# Minibinder variants against Arabidopsis thaliana thioredoxin H5

Target sequence: AGEGEVIACHTLEVWNEKVKDANESKKLIVIDFTASWCPPCRFIAPVFAEMAKKFTNVVFFKIDVDELQAVAQEFKVEAMPTFVFMKEGNIIDRVVGAAKDEINEKLMKHGGLVASA

Starting binder sequence: GALERAEALAQRMLREAQRRHGRYLRERGHTVRGEVRRNEDAEEDDEEDDVSNYVFIFRMKRKGDNQ

In silico complex, binder last:
Amino acid sequence: AGEGEVIACHTLEVWNEKVKDANESKKLIVIDFTASWCPPCRFIAPVFAEMAKKFTNVVFFKIDVDELQAVAQEFKVEAMPTFVFMKEGNIIDRVVGAAKDEINEKLMKHGGLVASA
Amino acid sequence: GALERAEALAQRMLREAQRRHGRYLRERGHTVRGEVRRNEDAEEDDEEDDVSNYVFIFRMKRKGDNQ
């Protein structure tokens, strides 16, 4: 997926490759840990996608915790949705819950102002 | 108040999830709770106390996941 899109990782192999590339780029990474049975996850998903279109200097991932249980365990995810903020391999922030304004604030804090063309 | 309404909504969402996905959740041993917390930016006075000031969280615990 290109800039401005949420990258859905469905296998560990794709995740490992994509997160490695993103960390090497030194861009802010934000990961939406979601589940198919989670209604607030479904409600926040389009909001997250719009954020990806606004913050083109940030890499947005989506991971289903039942598809990639090992990744969810690595990031210690016990609640959905959980948004993990990472840069250069380091977790630097986290938002637990479908909190649109809190996510936006952390995107601005860690990724800078919205980069429009 | 708005907290009670937000909690009721979280419970309705939980019931919906259990109706739609109960077999799936049971087969995987997922125990799920619906929770709310107040939005960090929400003001505390009554004029702005509204369900929109609350954040919804679905917390999961797998049976046997405490091992």

All structures here were modelled, and every effect on binding is a prediction rather than a measurement.

## The binder's loop and second strand

The first candidate changed binder Glu40 to Lys and Met60 to His. Versus the starting design, it was probably the weaker binder. In the loop, Lys40 removed a negative charge near target Glu102 and Glu105 and kept the backbone hydrogen bond to Glu102. On the second strand, His60 still met target Met80 but lost methionine's contact with Trp37. That loss may have outweighed any relief of repulsion, though the changes were not separated. The start remained the reference, the best design so far and the basis for the next candidate.

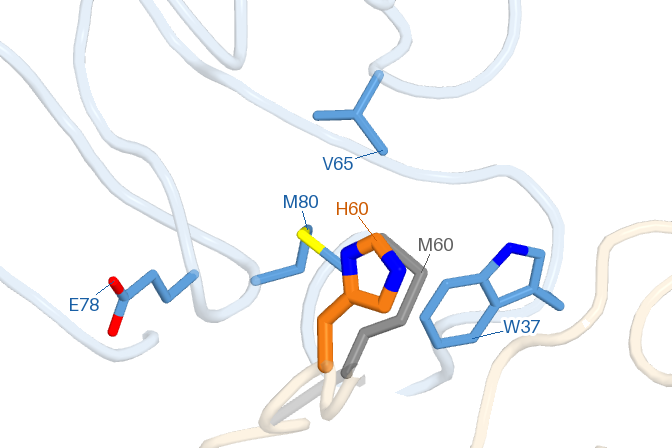
Binder Met60 to His beside target Trp37, Val65, Glu78 and Met80, with the old side chain gray, the new one orange and target residues blue. In every panel, a dashed line is a polar contact in that particular model; the text counts only contacts that most of the models share.

When introduced into the binder's loop, Asn39 to Ser improved predicted binding. Asparagine had only grazed target Asp101 and Glu102, whereas serine made a hydrogen bond to Glu102. Its short hydroxyl side chain may have been better placed to meet the carboxylate. Ser39 was carried forward.

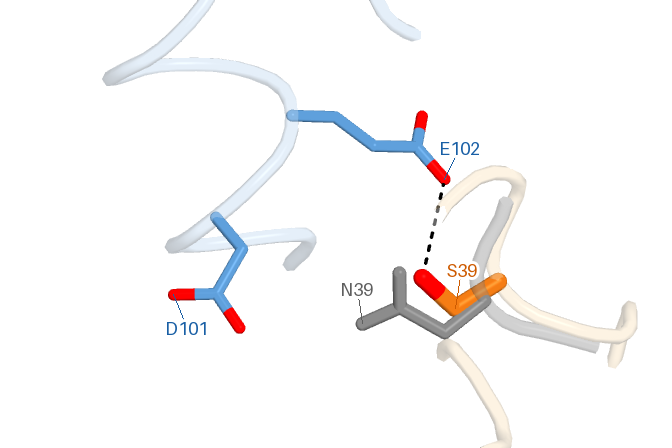
Binder Asn39 to Ser, with target Asp101 and Glu102.

The outcome of changing binder Asp41 to Leu and Ile57 to Met together was a predicted gain in binding. Asp41 had bonded to the backbone of target Glu102 but held a negative charge near Asp101 and Glu105. Neutral leucine rested against Asp101 and Glu102 instead. On the second strand, Ile57 had contacted target Val96, while methionine also reached Ala79 and Gly97. Binder Arg59 gained a salt bridge to target Glu78 as well. Reduced repulsion and a fuller fit could each have contributed, and both changes entered the reference.

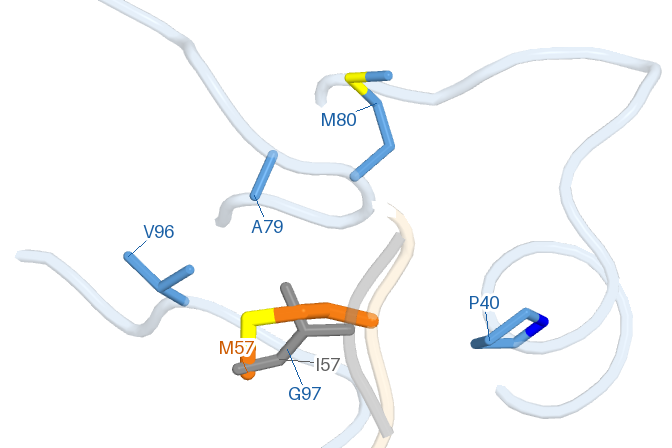
Binder Ile57 to Met, with target Pro40, Ala79, Met80, Val96 and Gly97.

Versus this reference, the candidate with binder Leu41 to Tyr was predicted to bind more weakly. Tyrosine kept the contacts with target Asp101 and Glu102 and extended to Glu105. However, binder Ser39 lost its hydrogen bond to target Glu102, and binder Arg59 its salt bridge to target Glu78, so accommodating the ring may have shifted the binder. Leu41 stayed.

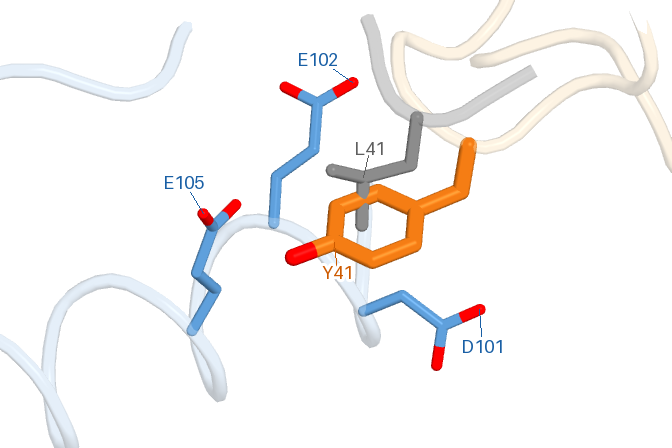
Binder Leu41 to Tyr, with target Asp101, Glu102 and Glu105.

On the binder's second strand, Val55 to Trp impaired modelled binding. Valine had lain against the target loop at Gly97, Ala98 and Ala99. Tryptophan gave up Gly97, reached Lys100 and Asp101, and formed a hydrogen bond to Glu102. Compact, strand-favoring valine probably suited this stretch of small residues better, and it was retained.

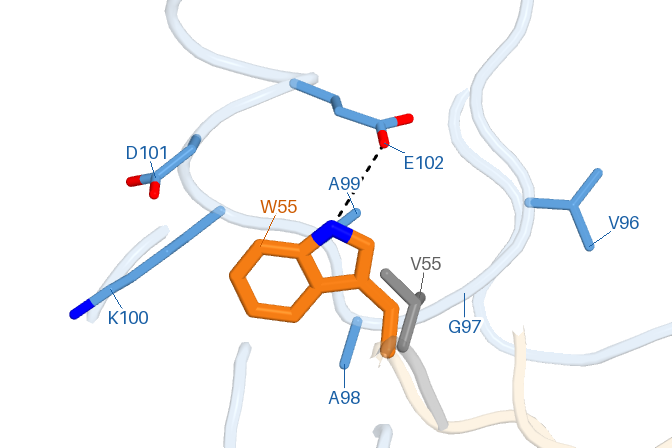
Binder Val55 to Trp, with the target segment from Val96 to Glu102.

## Around target Trp37

The result of binder Phe58 to Val was a large predicted loss of binding. From the second strand, phenylalanine had covered target Trp37, Cys38, Pro39 and Pro40. Valine kept the backbone hydrogen bond to target Met80 but no longer reached Cys38 or Pro39. Binder His30 also lost contact with target Trp37, and binder Phe56 with target Pro40. The broad ring seemed to seat its neighbors as well as cover this nonpolar patch, and Phe58 stayed.

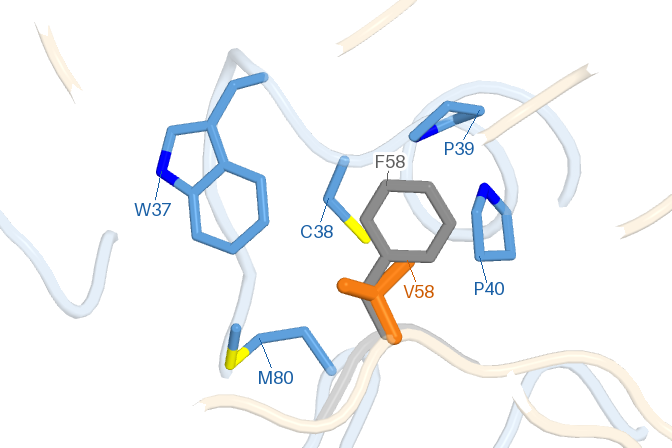
Binder Phe58 to Val, with target Trp37, Cys38, Pro39, Pro40 and Met80.

Compared with the reference, the candidate with His30 to Glu on the binder's first strand was expected to bind far more weakly. Histidine had leaned on target Trp37 and hydrogen-bonded to Asp66. Glutamate did neither and brought its own negative charge close to Asp66, making repulsion a likely cause. The change was dropped.

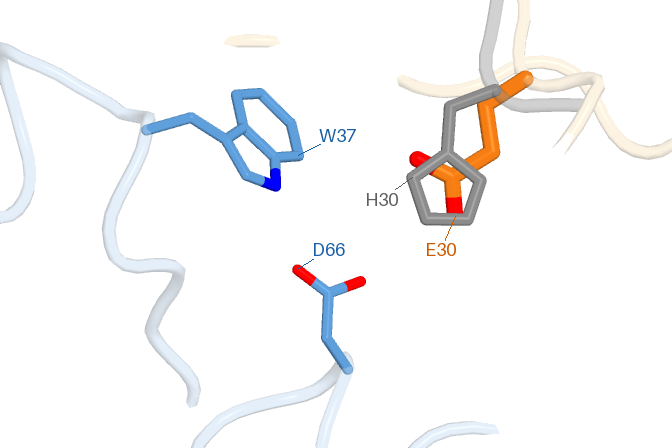
Binder His30 to Glu, with target Trp37 and Asp66.

## Across target Ala79 and Val96

When made in the binder's second strand, Met57 to Thr sharply impaired predicted binding. Threonine still touched target Val96 and Gly97 but fell short of Ala79. A short, polar side chain was presumably a poor substitute for a long, flexible one spanning these nonpolar residues. Met57 was kept.

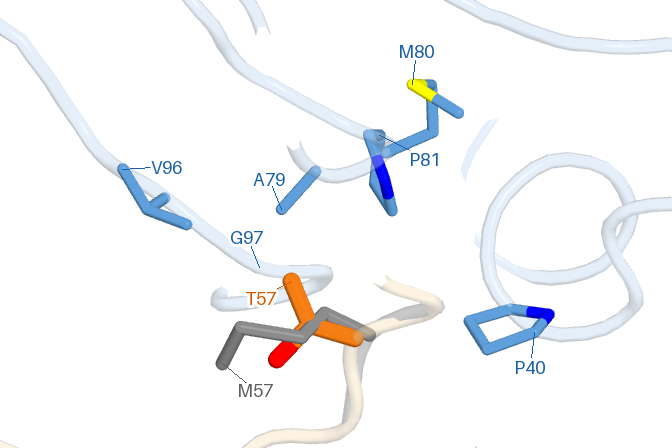
Binder Met57 to Thr, with target residues including Ala79, Val96 and Gly97.

The outcome of binder Arg59 to Pro was a large computed loss of binding. Arginine had formed a salt bridge with target Glu78 and rested on Ala79. The candidate could not be placed reliably on the target, so its contacts were unknown. Proline lacks a backbone NH and fits strands poorly, so it may have disturbed the backbone bonds that binder Phe58 and Met60 made to the target. Arg59 remained.

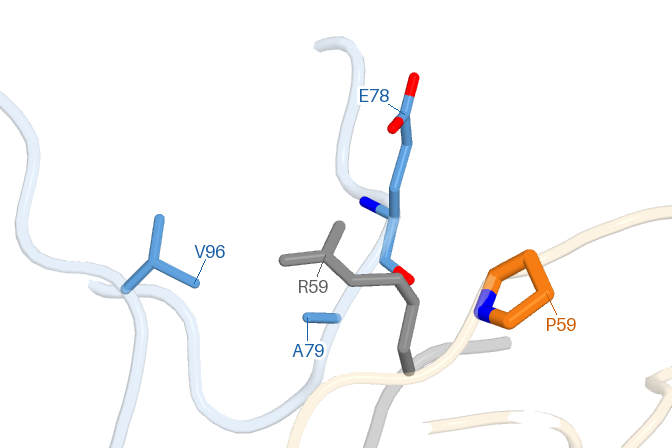
Binder Arg59 to Pro, laid onto the reference pose, with target Glu78, Ala79 and Val96.

Versus the reference, the candidate with binder Arg37 to Gly was predicted to be much the weaker binder. From the first strand, arginine had hydrogen-bonded to the backbone of target Val96 and paired its charge with Glu102. No trustworthy bound arrangement emerged for this candidate. Glycine cannot supply either side-chain interaction, and its flexibility may also have loosened the strand. Arg37 was retained.

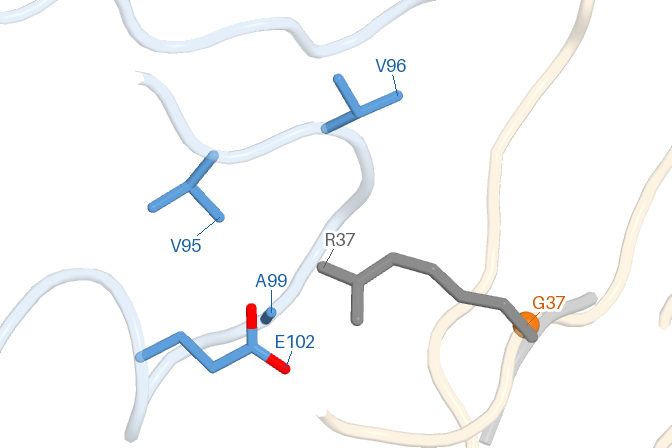
Binder Arg37 to Gly, with target Val95, Val96, Ala99 and Glu102.

## Near target Val65 and Asp66

Introducing His30 to Ile into the binder improved predicted binding. Isoleucine lost histidine's hydrogen bond and only skimmed target Trp37 and Asp66, so its own contacts did not explain the gain. Elsewhere, binder Met60 reached target Val65, while binder Arg62 gained a hydrogen bond to the Val65 backbone and a salt bridge with Asp66. An uncharged, strand-favoring residue may have let Arg62 take over as the partner of Asp66, without the repulsion that glutamate brought. Ile30 joined the reference.

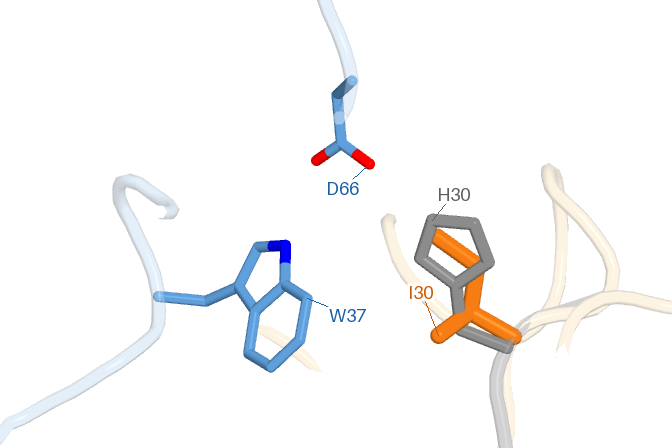
Binder His30 to Ile, with target Trp37 and Asp66.

The result of binder Met60 to Phe was no real change in modelled binding. The ring kept the contacts with target Trp37 and Met80 and the backbone bond to Glu78, while exchanging Val65 for contact along Val77, Glu78 and Ala79. Binder Ile30 also settled against target Trp37. The exchange appeared roughly even, and Met60 stayed.

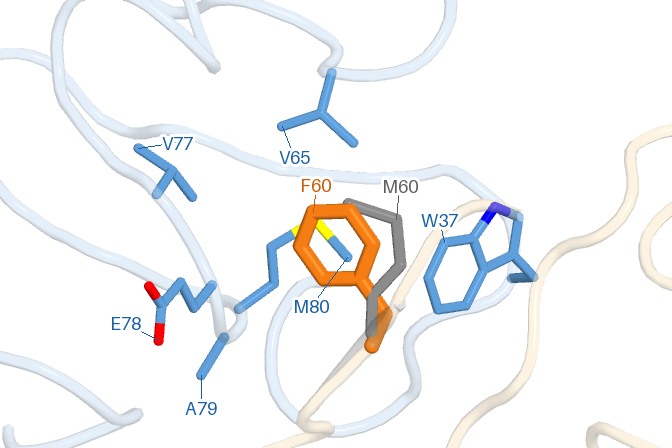
Binder Met60 to Phe, with target Trp37, Val65 and Val77 through Met80.

## Beside the target's acidic helix

Against the reference, the candidate with Glu40 to His in the binder's loop was predicted to bind about equally well. Histidine preserved the backbone bond to target Glu102, removed the like charge beside it, and added hydrogen bonds to Glu102 and Glu105. These contacts brought no evident benefit, perhaps because water competes for such polar groups. Glu40 was kept.

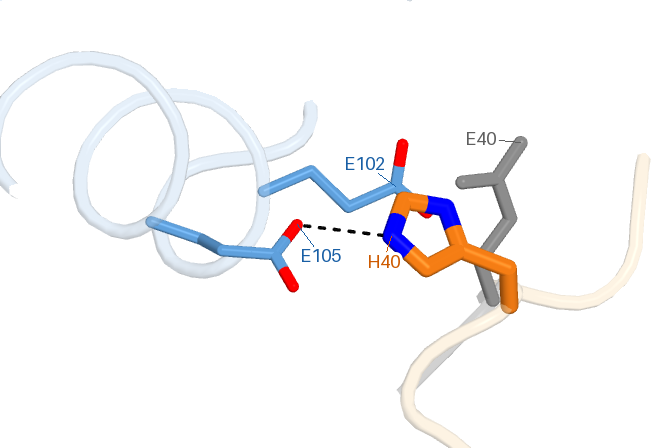
Binder Glu40 to His, with target Glu102 and Glu105.

Returning binder Ser39 to Asn had essentially no effect on predicted binding. The hydrogen bond to target Glu102 gave way to glancing contact with Asp101 and Glu102, while binder Leu41 gained contact with target Glu105. Serine's earlier advantage therefore seemed to depend on its surroundings, which had since changed. The reference kept Ser39.

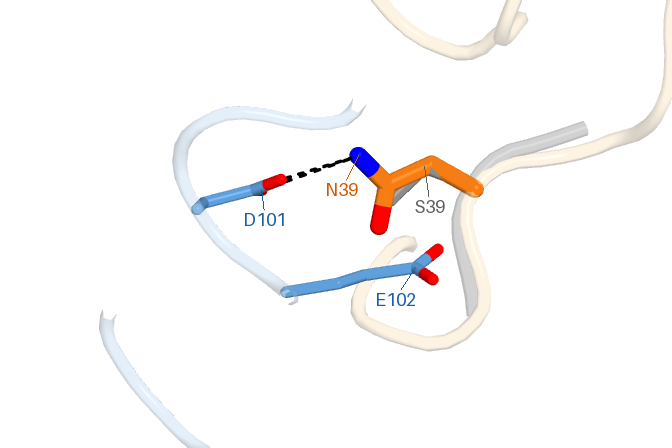
Binder Ser39 to Asn, with target Asp101 and Glu102.

## The binder's first strand and helix at target Trp37

The outcome of binder Val32 to Met together with Asp65 to Glu was a predicted loss of binding. On the first strand, both valine and methionine touched target Trp37, and neither residue at binder loop position 65 had a lasting target contact. The contacts did not explain the loss or show which change caused it. Neither was carried forward.

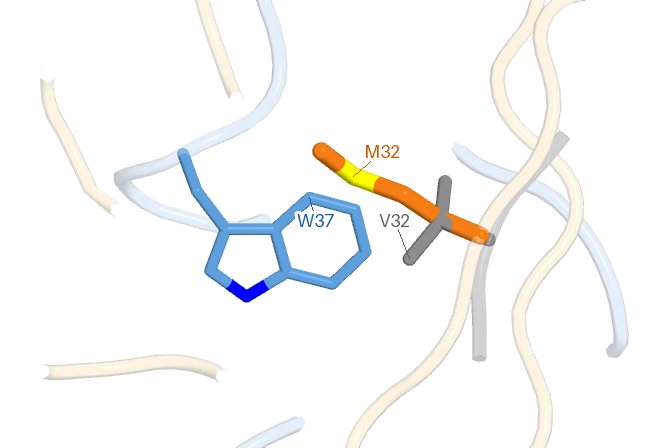
Binder Val32 to Met, with target Trp37.

Versus the reference, the candidate combining binder His21 to Val and Ser39 to Lys was expected to bind far more weakly. In the helix, Val21 still met target Trp37, but nearby binder Tyr24 lost its contact with that ring. Lys39 gave up serine's hydrogen bond and, despite its positive charge, hardly engaged target Asp101 or Glu102. Either change could have been responsible, and both were dropped.

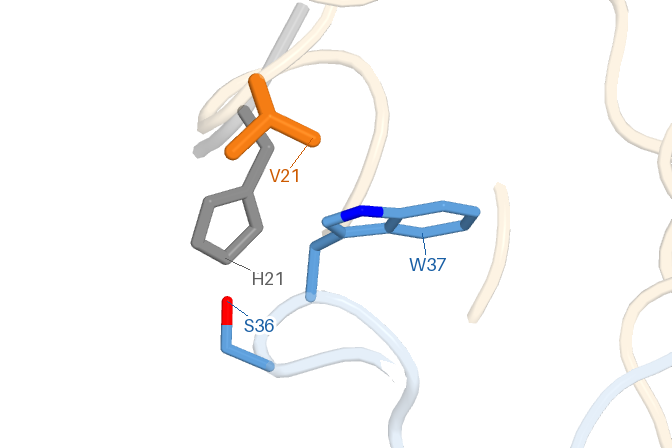
Binder His21 to Val, with target Ser36 and Trp37.

When introduced into the binder's helix, Leu25 to Val impaired computed binding. Both residues contacted target Trp37, so the contacts alone gave no explanation. Valine is shorter and less suited to helices, which may have loosened the fit. Leu25 stayed.

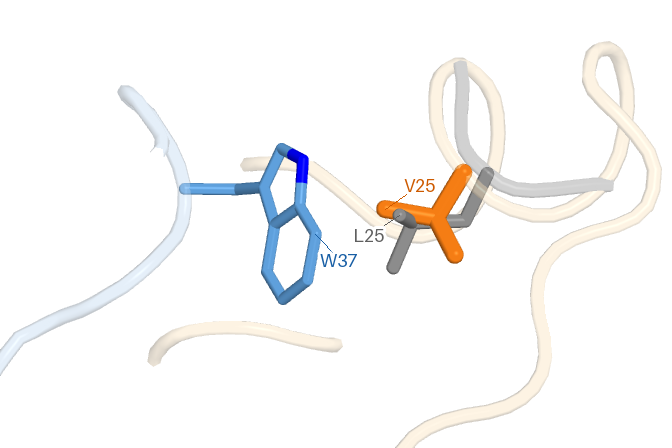
Binder Leu25 to Val, with target Trp37.

## The whole interface

The best design overall carried His30 to Ile, Asn39 to Ser, Asp41 to Leu and Ile57 to Met. It was predicted to bind far better than the start, and its interface was modelled with confidence.

Final binder sequence: GALERAEALAQRMLREAQRRHGRYLRERGITVRGEVRRSELAEEDDEEDDVSNYVFMFRMKRKGDNQ

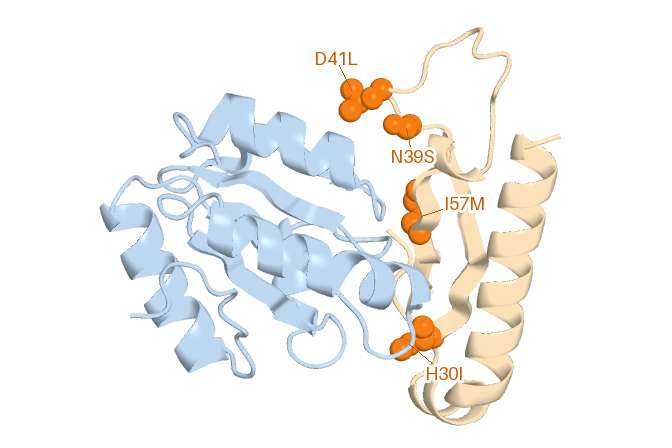
The final complex, with the target pale blue, the binder pale orange and side chains that differ from the start as orange spheres.

The predictions favored a binder whose second strand made backbone hydrogen bonds from Phe56, Phe58 and Met60 to target Ala98, Met80 and Glu78, respectively. Along that strand they preferred compact valine at 55, long nonpolar methionine at 57, an aromatic ring at 58 and arginine at 59, with either methionine or phenylalanine at 60. Binder His21, Tyr24, Leu25 and Val32 surrounded target Trp37, and no candidate that altered this group matched its reference.

Near the target's acidic residues, the predictions favored binder Arg37 paired with target Glu102, uncharged isoleucine at binder position 30, and leucine over tyrosine at 41. Binder position 39 accepted serine or, in the final setting, asparagine, and 40 accepted glutamate or histidine. They argued against a negative charge at 30, bulky rings at 41 or 55, the shorter side chains tried at 25, 57 and 58, glycine at 37 and proline at 59.